A binder for the Hpt domain-containing protein from Salinimonas has to reconcile two kinds of chemistry. The helices of the site expose leucines and isoleucines beside glutamates, lysine and arginine, so covering the nonpolar surface risks burying charges without partners. The binder here is an antibody Fv. Its complexes with the target are modeled, and every binding outcome is predicted from those models rather than measured.

Target: MSDTPITFNREGALQRLMNNETLLNRILEIFFGQAETRLSDIRQDIQQGRYSDAQATTHGLKGSAGEVGAERLHRCLGDLEKALKENSAQAEELYKVAVVEYQQFSQQAR

Starting Fv: VH: EVQLQQSGTVLARPGASVKMSCEASGYTFTSRIMHWVKQRPGQGLEWIGAISQFNGETSYIQKFKGKAKLTAVTSTTSVYMELSSLTNEDSAVYYCTLNDDFLFKDYWGQGTLVTVSA VL: EIVLTQSPVTLSVTPGDSVSLSCRASRDILYFLHWFQQTSHESPRLLIKYADIRLSGIPSRFSGSGSGTDFTLSINSVETEDFGMYFCQQANQFPYTFGGGTKLEIK

Co-folded model of the target and the binder:
Amino acid sequence: MSDTPITFNREGALQRLMNNETLLNRILEIFFGQAETRLSDIRQDIQQGRYSDAQATTHGLKGSAGEVGAERLHRCLGDLEKALKENSAQAEELYKVAVVEYQQFSQQAR
Amino acid sequence: EVQLQQSGTVLARPGASVKMSCEASGYTFTSRIMHWVKQRPGQGLEWIGAISQFNGETSYIQKFKGKAKLTAVTSTTSVYMELSSLTNEDSAVYYCTLNDDFLFKDYWGQGTLVTVSA
Amino acid sequence: EIVLTQSPVTLSVTPGDSVSLSCRASRDILYFLHWFQQTSHESPRLLIKYADIRLSGIPSRFSGSGSGTDFTLSINSVETEDFGMYFCQQANQFPYTFGGGTKLEIK
């Protein structure tokens, strides 16, 4: 099993940005400016059975989460994406887990 | 549109130094990190190092410490790489690249060919 | 520095075949693994970011998987434009490193 993902790996994200705190804050602002709309779109698409559209949005959000060091959220969005690709009934529960992980990340990164 | 324009082919002698450039356009220069990659003819990719376009901080792989020097000039939105003490092993194409882009795009310069010969 | 070992070194296939390319890291890099393609004398291009995030404009026949130390690039139904070199790169920590590459060639 790989290293356990954490809610916000700020040190890792900062190191990848060559210790540029201003850039990290700017990237986080971009992430937060888009994330809630994306989560809302995913929920709506799941509820309306549009799993392919939900998967596409989840894929994009997962990439953004990975870049900012939201490691637990990234993992949860990966699980959700897989469920959406498979049309699994677990998608709705996994979406709820992703929302919780987003909220945890938000509390630590804002 | 993001573009990375690299300087032209360099013919150099062993022991010399060369300085090549990567001019960036189409994005906010100080928002990114520029990476440099070496590729010898018919061979794989080697990561050389990176420079923050915001504050000039650098990182190099051990093989290139003391060999390569990266600098960034905000006023001309350009990054430079200087290679010193050239040998035949330095004959390669050198790329600048923005592959730490938050938004799912990568950009590469067209490459600068360096040929070191006696 | 983190060593990436790609296998196989060369993979000879007929268009329409499906293939998997392996990349193994010398230590845990979580999901910070990228895949690049270089099909000509041109610059490489990024196919997959963060192990399994396909970039915009990359055909859906390309997919990535894995985490930790073992990663795979899959190409379903190889097309003639896909022949060339494929490189993995770890971006977990500086210095970044590339794998040695896998050559995908026509049989």

Numbering is sequential along each chain. Binder residues are marked HC (heavy chain) or LC (light chain), and unmarked residues are the target's.

The first variant, LC L30I/D52I, is predicted to bind far more weakly than the start. Originally LC L30 lies against E71 and LC D52 forms a salt bridge with K62. Isoleucine cannot pair with that charge, but the variant has no reliable modeled placement, so the cause is uncertain.

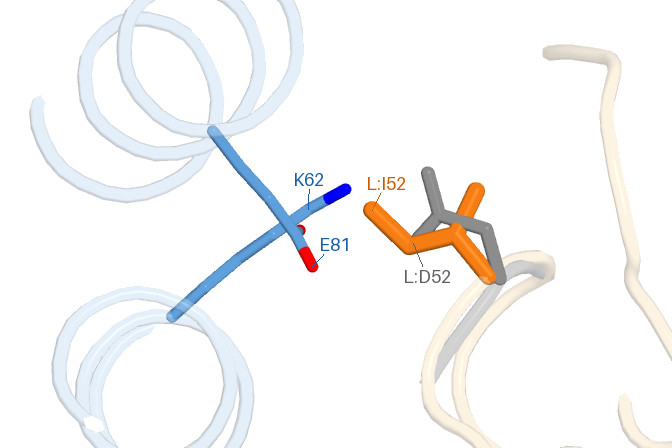
LC D52I near K62 and E81, overlaid on the earlier pose, with the old side chain gray, the new one orange and target residues blue. In every panel, a dashed line is a polar contact in that particular model; some don't hold up in repeat predictions, and the text doesn't count them.

HC D101Y with LC F32Y is predicted to strengthen binding and becomes the best design so far. HC D101 only grazes E67, whereas the tyrosine rests on nonpolar L17, L23 and I27. LC Y32 keeps the ring contact with R16 and adds a hydrogen bond to E71. Elsewhere, LC Y50 gains a hydrogen bond to E67 and LC Y31 loses one to G66. Either swap could account for the gain.

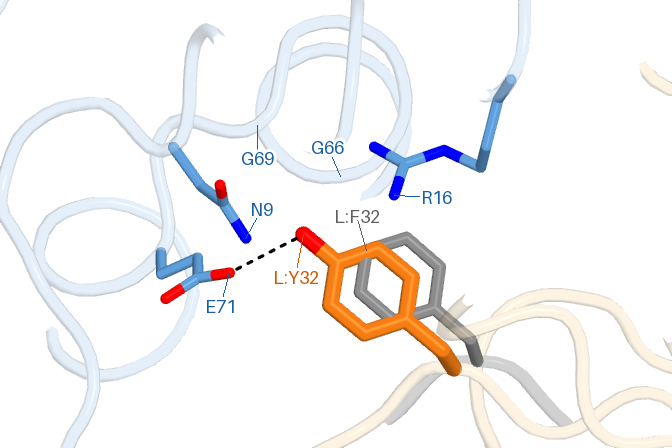
LC F32Y among N9, R16, G66, G69 and E71.

With HC S31G/I33K/F102I, computed binding falls sharply, and no dependable pose emerges. HC S31 hardly reaches the target, but HC I33 covers L17 and M18, and HC F102 meets I27 and I30. A lysine charge on nonpolar surface is a plausible liability, though the swaps cannot be separated.

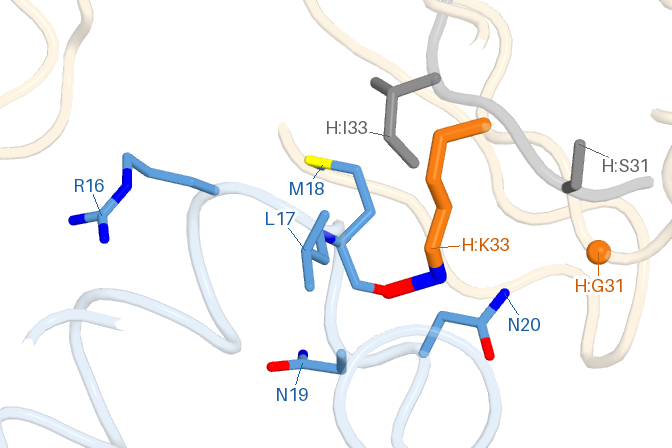
HC S31G/I33K with R16, L17, M18, N19 and N20.

HC E57T with LC D28E/N92D ranks higher and is carried forward. The threonine gives up a hydrogen bond to N19 and most of the contact with M18. LC E28 remains near the like-charged D3, and LC 92 only brushes R16 before and after. These contacts do not explain the improvement.

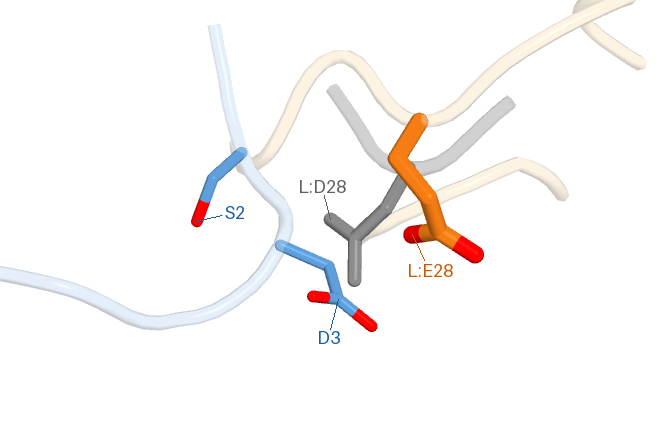
LC D28E beside S2 and D3.

LC I53T is expected to help, and it too is kept. In CDR-L2, threonine touches H59, K62 and G63 just as isoleucine does, while HC Y101 gains contact with E67. A smaller, polar side chain probably suits this polar stretch of helix better.

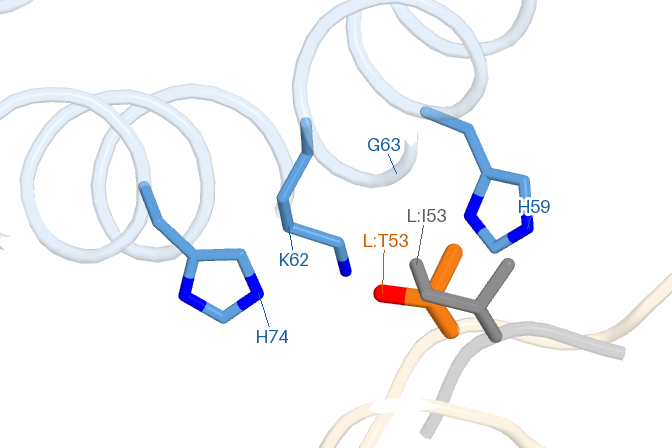
LC I53T with H59, K62, G63 and H74.

LC L30E is predicted to weaken binding. Both side chains lie against P5 and E71, but glutamate brings its negative charge close to that of E71, making repulsion the likely cost.

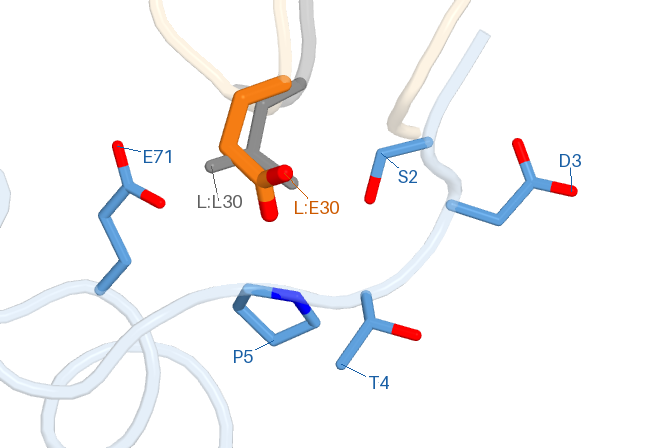
LC L30E near S2, D3, T4, P5 and E71.

HC F54Y with LC Y32F ranks far below the best design so far. HC Y54 keeps N20 and adds T22. LC F32 still meets R16 but cannot hydrogen-bond to E71, although LC Y31 recovers its bond to G66. Together with the earlier gain, this suggests that the LC Y32 hydroxyl matters, but neither variant tests it alone.

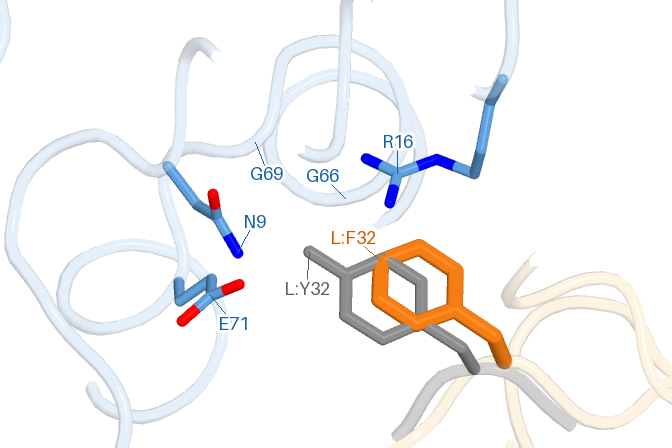
LC Y32F among N9, R16, G66, G69 and E71.

Pairing HC A50G with LC L30I sends computed binding steeply down. HC 50 stays at the fringe of M18, while LC I30 touches S2 and P5 in place of P5 and E71. CDR-H3 also loses contact with G63, S64 and E67. Isoleucine branches nearer the backbone than leucine and may shift the fit, or the glycine may loosen its own loop.

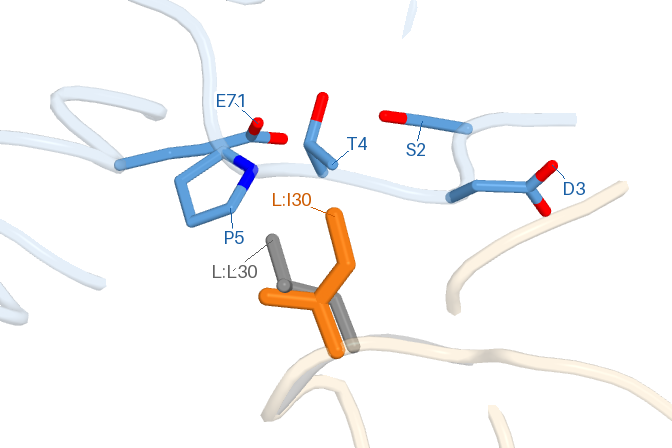
LC L30I near S2, D3, T4, P5 and E71.

HC A50L/L103Y is expected to hurt badly. The new leucine reaches M18, but HC Y103 finds no lasting contact where HC L103 lies over H59, G60 and G63. HC F104 picks up G63, yet HC F102 loses S64 and E67. The larger ring may fit poorly here and disturb the loop.

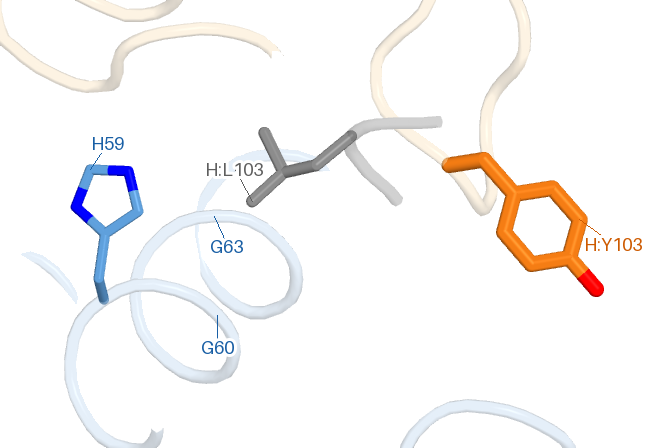
HC L103Y beside H59, G60 and G63.

HC L103D with LC Y32A/T53A is predicted to bind much more weakly, and its placement is unreliable. The swaps put a charge where leucine covers G60 and G63, remove the tyrosine spanning R16 and E71, and shorten the side chain beside H59 and K62. Any of these could contribute.

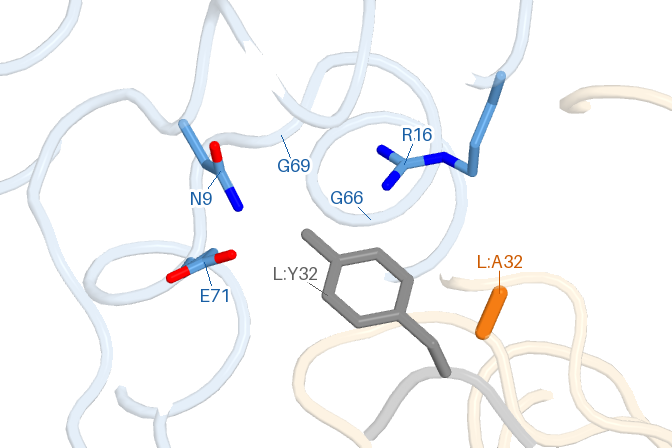
LC Y32A overlaid on the earlier pose, with N9, R16, G66, G69 and E71.

HC F102L with LC A91L is predicted to bind more tightly and becomes the best design so far. HC L102 retains the ring's contacts with I27, I30, F31, S64 and E67, so aromaticity seems unnecessary there. LC L91 settles against R16, which alanine scarcely reaches. HC F104 now covers G60 and G63, and LC Y31 bonds to the G66 backbone again, although other contacts with M18, K62 and G63 lapse. The gain may reflect a better overall seating.

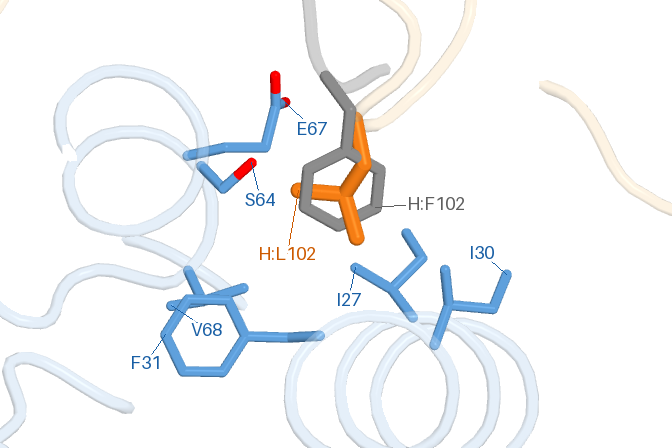
HC F102L among I27, I30, F31, S64, E67 and V68.

HC T58R with LC E28Q leaves computed binding about level and is not kept. HC 58 remains marginal to M18, and LC Q28 keeps D3 but loses M1. Removing the negative charge beside D3 brings no evident benefit in this pairing.

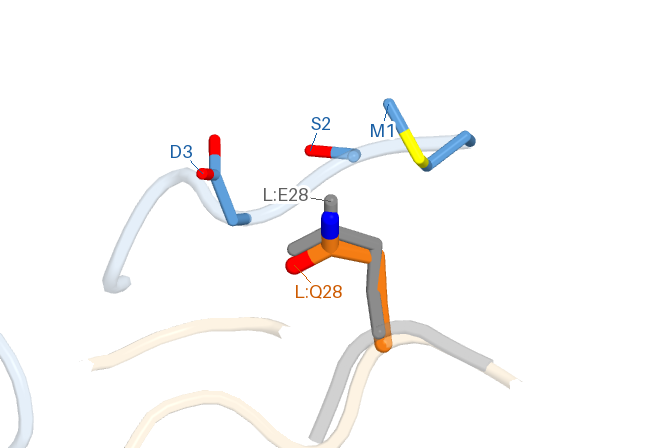
LC E28Q with M1, S2 and D3.

HC S31V ranks about the same, so serine stays. Valine reaches L17, L23 and I27, where serine only skims L23, but HC Y101 loses L23. The two side chains may simply share a patch that is already covered.

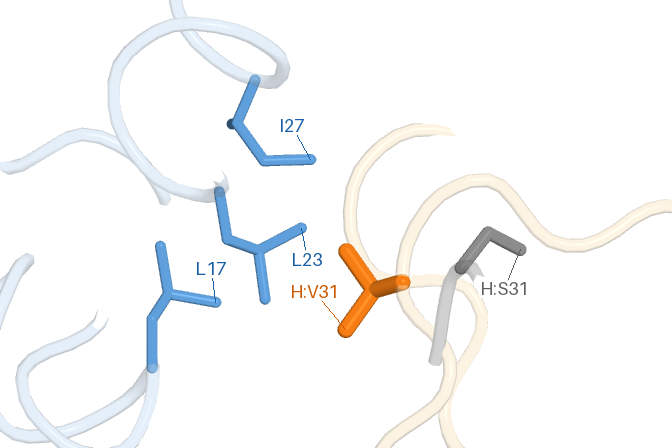
HC S31V with L17, L23 and I27, the old binder overlaid on the new pose.

HC Y101K with LC D52S makes little difference to predicted binding and is set aside. Lysine keeps I27 and trades L17 and L23 for a salt bridge to E67, while serine replaces the salt bridge to K62 with hydrogen bonds. HC L102 loses I27, F31 and S64. The new polar contacts may offset the lost packing.

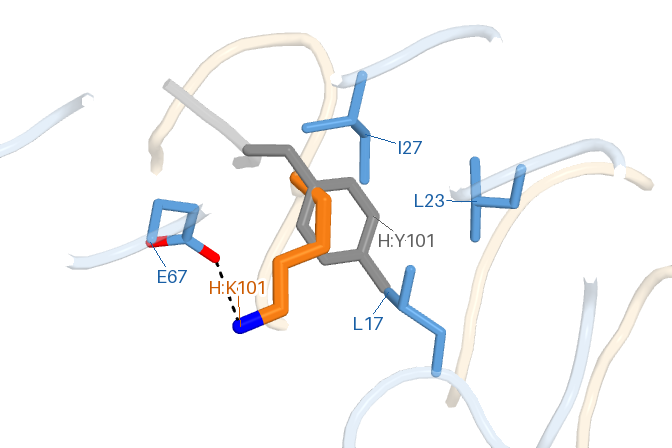
HC Y101K with L17, L23, I27 and E67.

HC Y101F with LC L91F/D92F is predicted to weaken binding greatly. HC F101 leaves L17 and L23, touching I27 and E67. LC F91 still meets R16, but LC F92 loses the hydrogen bond that aspartate now makes to S2, and the bond from LC Y31 to G66 also goes. Adjacent new rings may crowd CDR-L3.

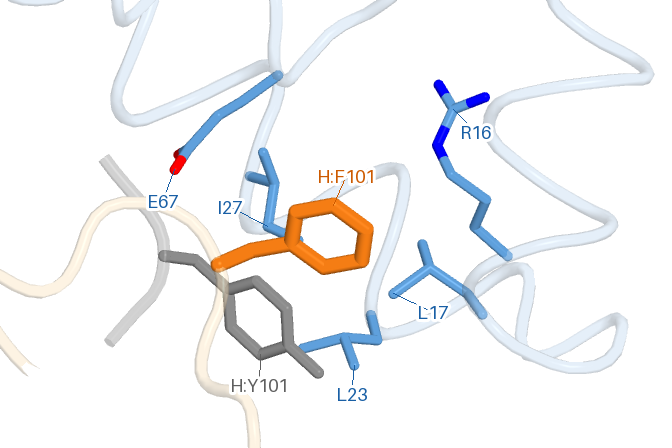
HC Y101F with R16, L17, L23, I27 and E67.

LC Y31N/Y50I ranks far lower. LC Y31 hydrogen-bonds to the G66 backbone and lies against G66, E71 and H74, whereas asparagine touches only G63. LC Y50 covers G66 and E67 and hydrogen-bonds to the latter, whereas isoleucine makes only glancing contact. Losing both rings and both hydroxyls probably explains the drop.

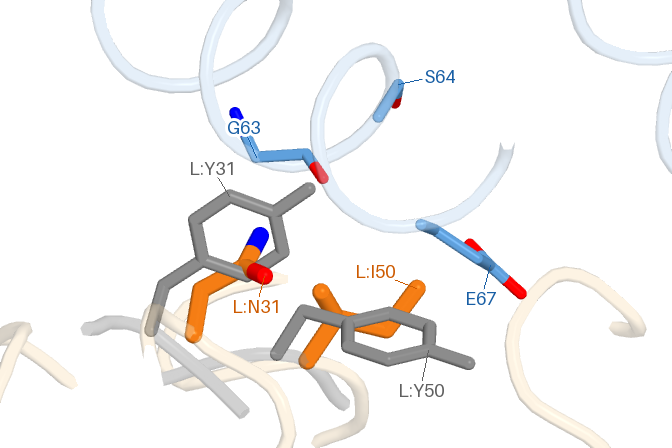
LC Y31N/Y50I with G63, S64 and E67, the old binder overlaid on the new pose.

The best design overall carries HC E57T/D101Y/F102L and LC D28E/F32Y/I53T/A91L/N92D. It is predicted to bind far more tightly than the start, through a confidently modeled interface.

Final Fv: VH: EVQLQQSGTVLARPGASVKMSCEASGYTFTSRIMHWVKQRPGQGLEWIGAISQFNGTTSYIQKFKGKAKLTAVTSTTSVYMELSSLTNEDSAVYYCTLNDYLLFKDYWGQGTLVTVSA VL: EIVLTQSPVTLSVTPGDSVSLSCRASREILYYLHWFQQTSHESPRLLIKYADTRLSGIPSRFSGSGSGTDFTLSINSVETEDFGMYFCQQLDQFPYTFGGGTKLEIK

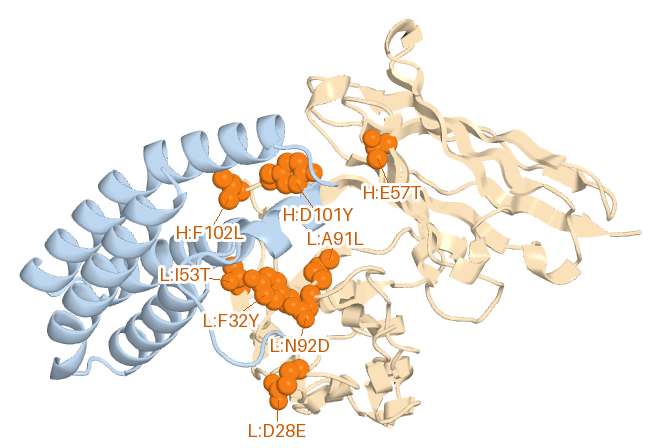
The final complex, with the target pale blue, the binder pale orange and side chains that differ from the start as orange spheres.

On the heavy chain, the predictions favor nonpolar cover: HC I33 and HC Y101 over the patch around L17 and L23, a hydrophobe such as leucine at HC 102 against I27, I30 and F31, and HC F104 over G60 and G63, with HC L103 retained beside it. On the light chain, they favor tyrosines at LC 31, 32 and 50, which combine packing with hydrogen bonds to the G66 backbone, E71 and E67 respectively. Around these belong leucines at LC 30 and 91, a small polar residue at LC 53, LC K49 paired with E67, and a polar partner for K62 at LC 52.

The predictions argue most directly against a negative charge at LC 30, beside E71. On the less certain evidence of combined swaps, they also disfavor charges at HC 33 and 103, isoleucine at LC 30, new rings at HC 103 or LC 91 and 92, and loss of those light-chain tyrosines.